Side-chain replacements in a minibinder for a Lysobacter LprI-like protein

The target is the lysozyme inhibitor LprI-like N-terminal domain-containing protein from Lysobacter.

Target sequence: MSKFTLLKHAALVTALSLGCGCASAARPGTGKAPEPAAPEEDCLVVGDTQTRELCFSRKPEAEIEECERMRPFACKPYRDMHRLDRELAALTRDLSARAQKRYAAYAEDDAAYLGDLSAYIDASGEAWAASRDADCLLEPFAQGMSRREAGGLTEACRVERTQARIARLKEIVSTFK

Starting binder sequence: MSEESKRVAEEVRPQFKELLEILRKKGELTDEIYDDVMDIYAIILFLVEKGFNKQARELMRQLMALA

Backbone model:
Amino acid sequence: MSKFTLLKHAALVTALSLGCGCASAARPGTGKAPEPAAPEEDCLVVGDTQTRELCFSRKPEAEIEECERMRPFACKPYRDMHRLDRELAALTRDLSARAQKRYAAYAEDDAAYLGDLSAYIDASGEAWAASRDADCLLEPFAQGMSRREAGGLTEACRVERTQARIARLKEIVSTFK
Amino acid sequence: MSEESKRVAEEVRPQFKELLEILRKKGELTDEIYDDVMDIYAIILFLVEKGFNKQARELMRQLMALA
């Protein structure tokens, strides 16, 4: 038994003592194995990182919550991304709405102004998301991780970068009155 | 998430990345060890999300000490 296995068990005991519910999440629901004859449509078995992320992004929220309940450590970052994507979209809409209101007067002299502003906000978000995805695919491989090791780190990276973007957008939104 | 929790999450991420590199350079990053350290990292992040930031930092420190 490795020293990391021992630390993992100690960490689980600590989380149980704090009432975090990790023990409940670590147990299968009824404790029964899935029927062997049923085909698995499990996003976690998808080897390609981008394909796996797309698989999770299409899942209904209830199915992702079930994934996290059954396999909390493997599914948590994908559940986090599901929530963060919604929050990011809402903040982007709020930013666009506030910018449209604040700069509405410029449309009197420039009919395209507000449309361009909206397009630039959208383009900035799309470019940021593309950069995030590329960087998060690159980082584990640049550190010498195997393809198997890279997948979880890639999604953790996406969670972290998205949280940072949300924080930045909240700061920007706070400057509009 | 609280501002303290955000700071702790940002603090532990580079430490964990460093841990994986240390283990890989030593040739100790087998599939079993990788799965265990990823599980520990997930527990750390779960504790941060729940606001148990002191416990999360301590667990990360213990994990790094094993490298």

All structures and effects described here are computed predictions for the binding interface, not measurements.

The mutant Ile33Trp/Asp36Tyr/Phe46Ile scores below the starting design. All three replacements lie in the binder's second helix. Neither design settles into a dependable binding position, so contacts cannot explain the difference, and the start remains the current lead.

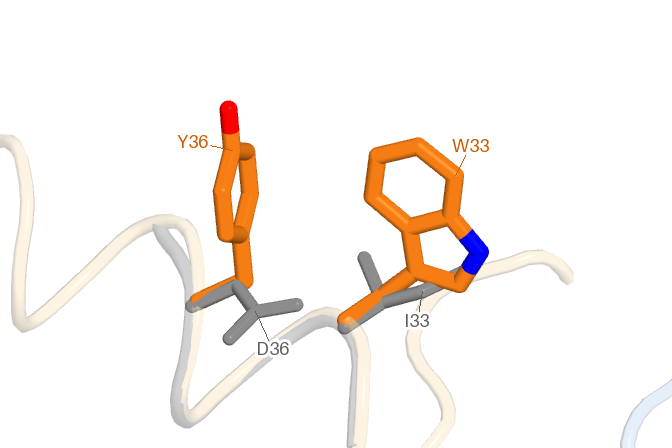
Asp36Tyr and Ile33Trp with the old binder laid onto the new pose, old side chains in gray and new in orange; target residues, blue in these close-ups, are too distant to be drawn. In every panel, a dashed line is a polar contact in that particular model; the text follows the consensus of the predictions, so the two can differ.

Arg13Tyr/Glu49Asp is predicted to be neutral. An aromatic ring replaces a positive charge in the first helix, and an acid in the second is shortened. Placement on the target stays uncertain, and neither replacement is kept.

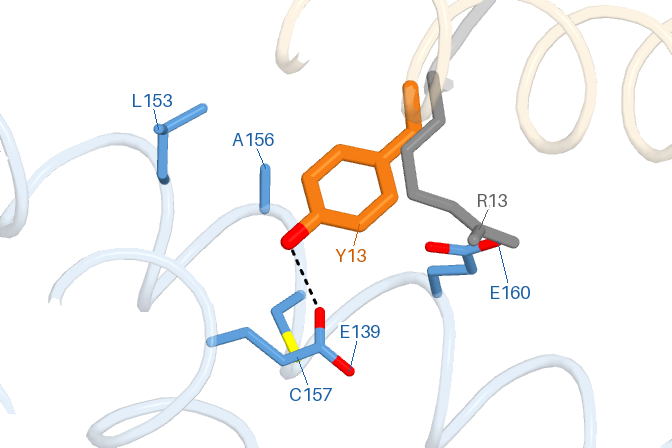
Arg13Tyr, shown with target Glu139, Leu153, Ala156, Cys157 and Glu160.

Leu29Ile/Val37Lys/Ile40Arg comes out behind in the prediction. It alters a loop residue and turns two hydrophobic side chains of the second helix into long cations. Losing nonpolar surface may be costly, but there is no reliable complex in which to check.

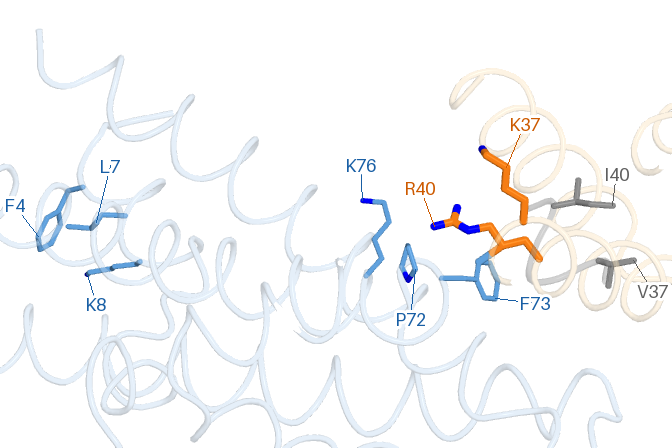
Ile40Arg and Val37Lys, shown with target Phe4, Leu7, Lys8, Pro72, Phe73 and Lys76.

Glu21Ala/Leu63Ile scores about level with the current lead. Removing an acid from the first helix and changing the branching of a side chain in the third leaves the binding mode unresolved. The starting sequence stays.

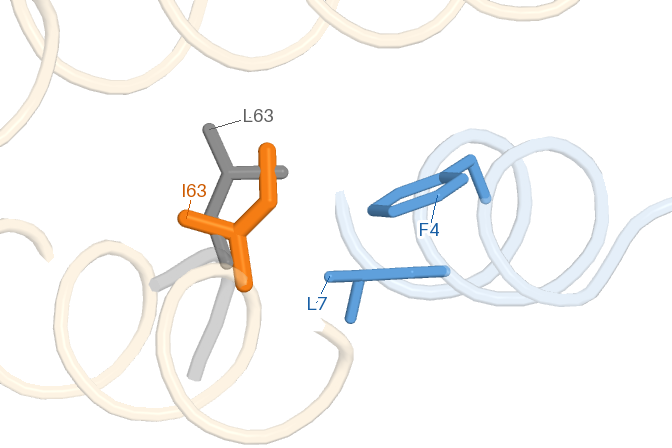
Leu63Ile, shown with target Phe4 and Leu7.

For Lys17Glu/Leu29Asn, the predicted effect is also neutral. A charge reversal in the first helix and a polar residue in the loop yield no well-defined interface, and both are set aside.

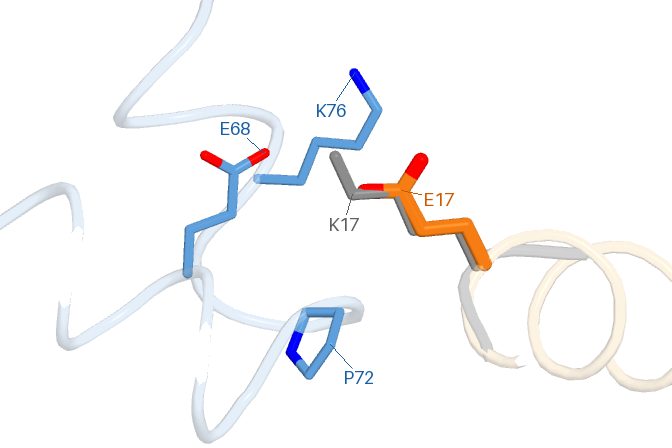
Lys17Glu with the old binder laid onto the new pose, shown with target Glu68, Pro72 and Lys76.

Phe16Met/Met38Glu is expected to enhance affinity greatly. A well-defined complex now appears. Met16, in the first helix, rests against target Phe73. Glu38, in the second, lies against target Arg71 and Phe73 and hydrogen-bonds to the backbone of Phe73 and Ala74. A carboxylate can accept bonds from backbone NH groups far better than methionine can, while flexible Met16 may fit around the target's ring more easily than phenylalanine. Their contributions cannot be separated, and the pair becomes the current lead.

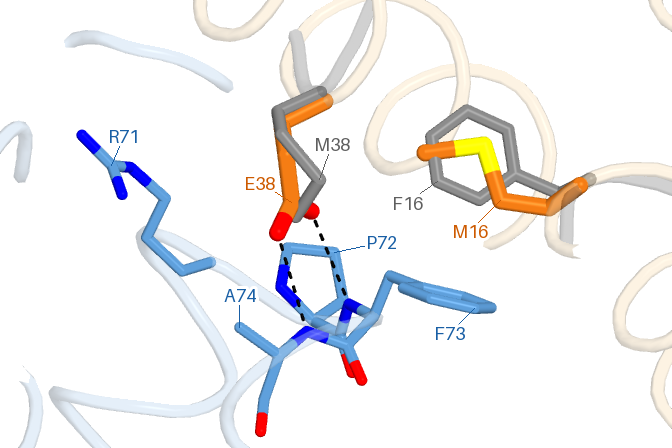
Met38Glu and Phe16Met with the old binder laid onto the new pose, shown with target Arg71, Pro72, Phe73 and Ala74.

Glu38Pro/Leu63Tyr is predicted to be strongly deleterious. The complex is no longer dependable. Proline lacks the carboxylate that bonded to the target backbone and tends to disrupt helices. Leu63 had nestled against target Phe4 and Leu7, where a larger, more polar tyrosine may not fit. Either replacement could be responsible.

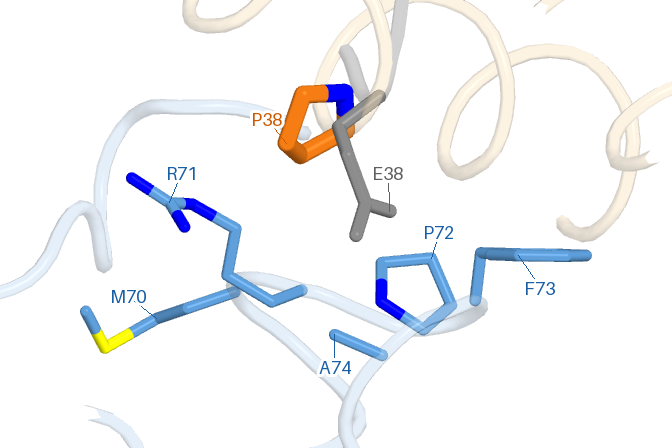
Glu38Pro with the mutant laid onto the earlier design's pose, shown with target Met70, Arg71, Pro72, Phe73 and Ala74.

Glu38Arg/Tyr41Trp/Leu66Ile scores far below the current lead. The binding position again becomes uncertain. Arginine would bring positive charge next to target Arg71, and tryptophan adds bulk where Tyr41 met target Pro72 and Phe73. Leu66, in the third helix, had touched target Lys3, Phe4 and Leu7, with a backbone hydrogen bond to Lys3. Charge repulsion is plausible, though it is not tested alone.

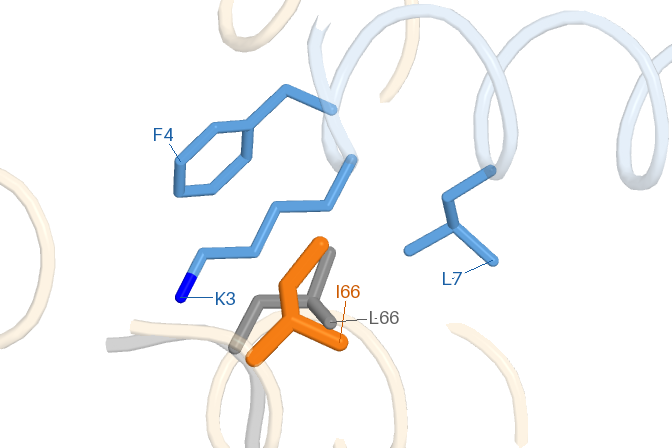
Leu66Ile with the mutant laid onto the earlier design's pose, shown with target Lys3, Phe4 and Leu7.

Arg13Tyr/Lys17Arg/Leu45Phe comes out far ahead in the prediction. Tyr13 gives up the arginine's hydrogen bond to the backbone of target Phe73, but still lies against Phe73 and Lys76 and now reaches Pro77. Arg17 keeps the lysine's contact with Phe73, trades target Leu153 for Gly152 and hydrogen-bonds to that glycine's backbone. Phe45 extends the leucine's contact with target Pro72 to Glu68.

Elsewhere, binder Met1 and Lys6 engage target Glu65, while binder Arg24 loses its packing on target Glu149 and binder Asp35 its salt bridges to target Lys32 and Arg71. Broader coverage around Phe73 probably outweighs these losses. Tyr13 appeared earlier in a neutral mutant, so any benefit may depend on its companions or on an established binding mode. All three replacements carry forward.

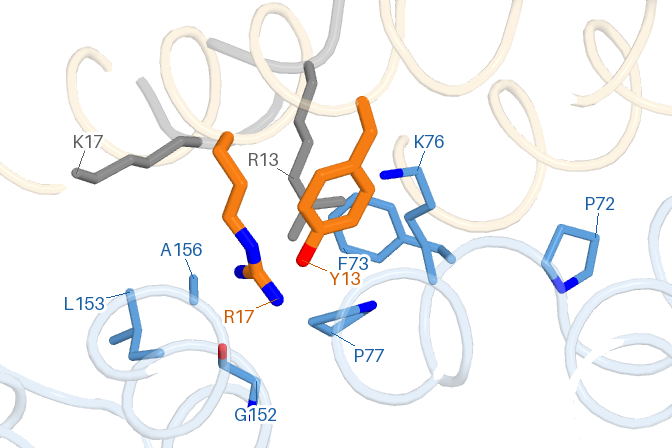
Arg13Tyr and Lys17Arg, shown with target Pro72, Phe73, Lys76, Pro77, Gly152, Leu153 and Ala156.

Glu10Ile/Asp31Trp/Leu59Tyr is expected to reduce affinity sharply. No reliable complex remains. Glu10 had formed salt bridges with target Lys76 and Arg79, despite lying near target Asp80, and Asp31 had paired with target Arg148. Hydrophobic side chains cannot supply those interactions. Tyrosine may also crowd the spot where Leu59 met target Leu7 and Ala11.

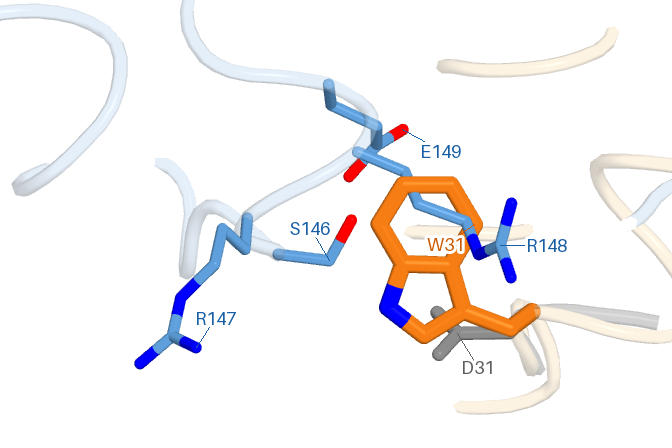
Asp31Trp with the mutant laid onto the earlier design's pose, shown with target Ser146, Arg147, Arg148 and Glu149.

The predicted effect of Asp36Arg/Val37Trp/Phe46Val is strongly negative. Asp36 had lain against target Phe4 and Thr5, hydrogen-bonded to the side chain and backbone of Thr5, and paired with target Lys8. Arg36 only grazes target Ala11. Trp37 contacts target Phe73 where valine touched Phe4, and Val46 loses the phenylalanine's contacts with target Cys20 and Cys22. The binder shifts, and a new salt bridge from Glu38 to target Arg71 evidently does not compensate. The mutant is dropped.

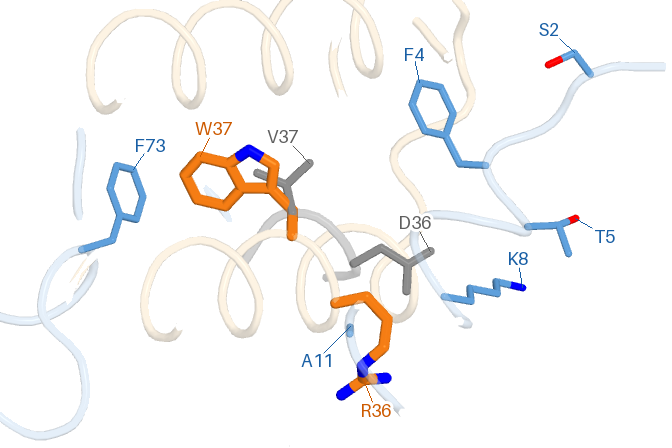
Asp36Arg and Val37Trp, shown with target Ser2, Phe4, Thr5, Lys8, Ala11 and Phe73.

Glu32Arg/Tyr34Asn comes out far behind in the prediction. The binder loses its defined placement. Both positions are early in the second helix, where Glu32 had hydrogen-bonded to target Thr5 and Tyr34 had rested on target Arg148 and Glu149. Asparagine offers much less packing surface, and the charge reversal may be unwelcome amid the target's basic residues.

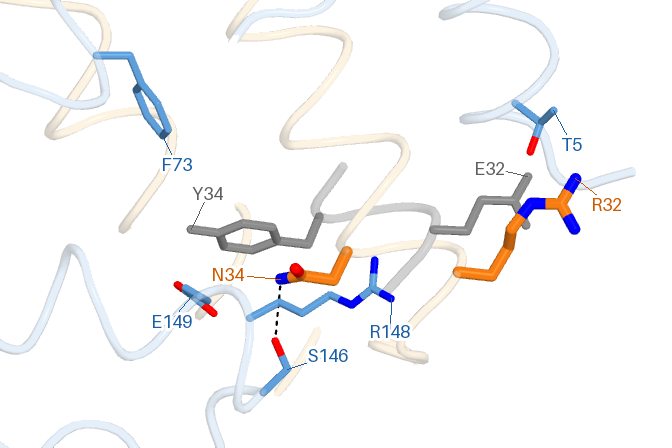
Tyr34Asn and Glu32Arg, shown with target Thr5, Phe73, Ser146, Arg148 and Glu149.

Glu21Ser/Val37Ala is predicted to be beneficial. Position 21 has no lasting target contact before or after, and Ala37 only brushes target Phe4, against which valine had packed. Binder Glu38 gains a salt bridge with target Arg71, while binder Met1 and Lys6 release target Glu65. The local contacts do not explain the gain. A smaller, helix-friendly residue at 37 may let the binder settle better, consistent with the losses in mutants carrying lysine or tryptophan there, but Ser21 could also contribute. This becomes the current lead.

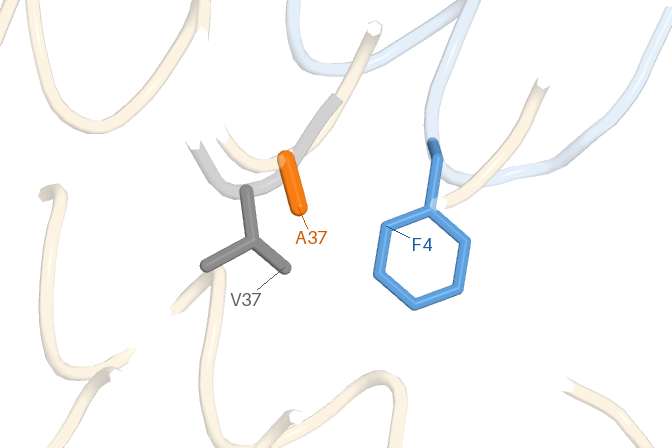
Val37Ala, shown with target Phe4.

Glu10Ile/Ile33Val/Phe52Leu scores below the current lead. Ile10 makes no persistent contact, so the salt bridge to target Lys76 disappears along with the unfavorable proximity to target Asp80. Val33 still touches target Phe4, and Leu52, in a loop, still touches target Leu18, though both are smaller than before. Both mutants containing Ile10 lose, which suggests that the acid is useful without isolating its effect.

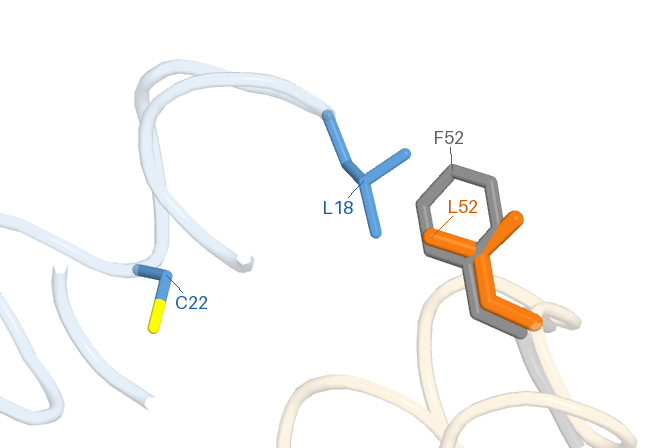
Phe52Leu, shown with target Leu18 and Cys22.

Leu20Gln/Asp35Gln is expected to reduce affinity. Gln20 stays against target Phe73 but puts a polar amide where leucine offered a nonpolar surface. Gln35 loses the aspartate's salt bridge with target Arg148, and the bridge between binder Glu38 and target Arg71 also goes. A new backbone hydrogen bond from binder Leu29 to Arg148 appears insufficient to offset this, and the current lead is retained.

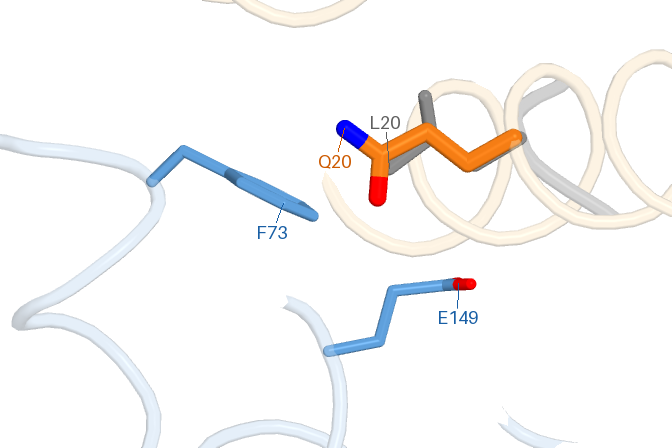
Leu20Gln, shown with target Phe73 and Glu149.

Met16Pro/Ile40Leu scores far below the current lead. The immediate partners are unchanged: target Phe73 for position 16, and target Leu7 and Lys8 for position 40. However, binder Glu10 loses its salt bridge to target Lys76 and Tyr13 leaves Phe73, while Arg17 pairs with target Glu160 and binder Tyr34 and Ala37 meet Phe73. This rearrangement suggests that proline distorts the first helix, although Leu40 may share the cost.

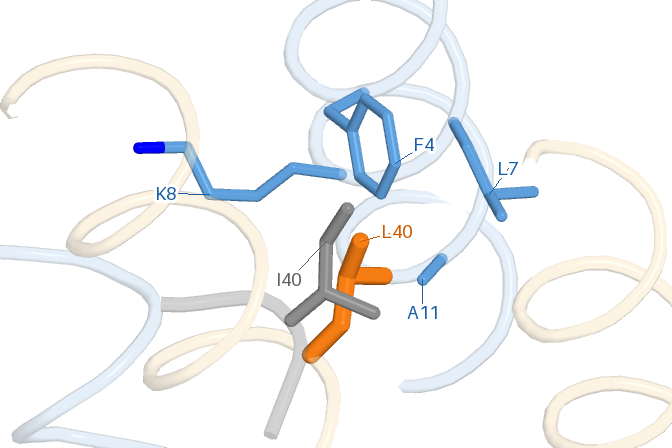
Ile40Leu, shown with target Phe4, Leu7, Lys8 and Ala11.

The best design overall is Arg13Tyr/Phe16Met/Lys17Arg/Glu21Ser/Val37Ala/Met38Glu/Leu45Phe. It scores far above the start and has a confidently predicted interface.

Final binder sequence: MSEESKRVAEEVYPQMRELLSILRKKGELTDEIYDDAEDIYAIIFFLVEKGFNKQARELMRQLMALA

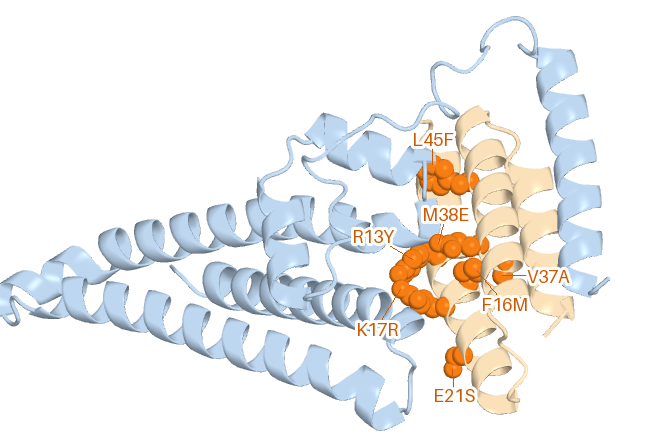
The whole final complex, with the target pale blue, the binder pale orange and side chains that differ from the start as orange spheres.

The predictions favor a binder that covers two nonpolar regions of this target. Around target Pro72 and Phe73, they favor aromatic side chains at binder positions 13, 41 and 45, methionine at 16, leucine at 20, and an arginine at 17 that reaches the backbone of target Gly152. Along the target helix from Phe4 to Leu18, they favor hydrophobic residues such as binder Leu23, Ile33, Ile40, Ile43, Phe46, Phe52, Leu59, Leu63 and Leu66, with a small residue at 37.

Around this packing, the predictions favor binder acids facing the target's basic residues: Glu10 with Lys76, Asp31 and Asp35 with Arg148, Asp36 and Asp39 with Lys8, and Glu38 with Arg71. Binder Tyr34 adds packing on target Arg148, and binder Arg24 pairs with target Glu149. They disfavor neutralizing or reversing the interface acids, placing proline at helical positions 16 or 38, and adding bulk at 37, 59 or 63. Because every mutant combines replacements, these preferences are better supported as a pattern than at any single position.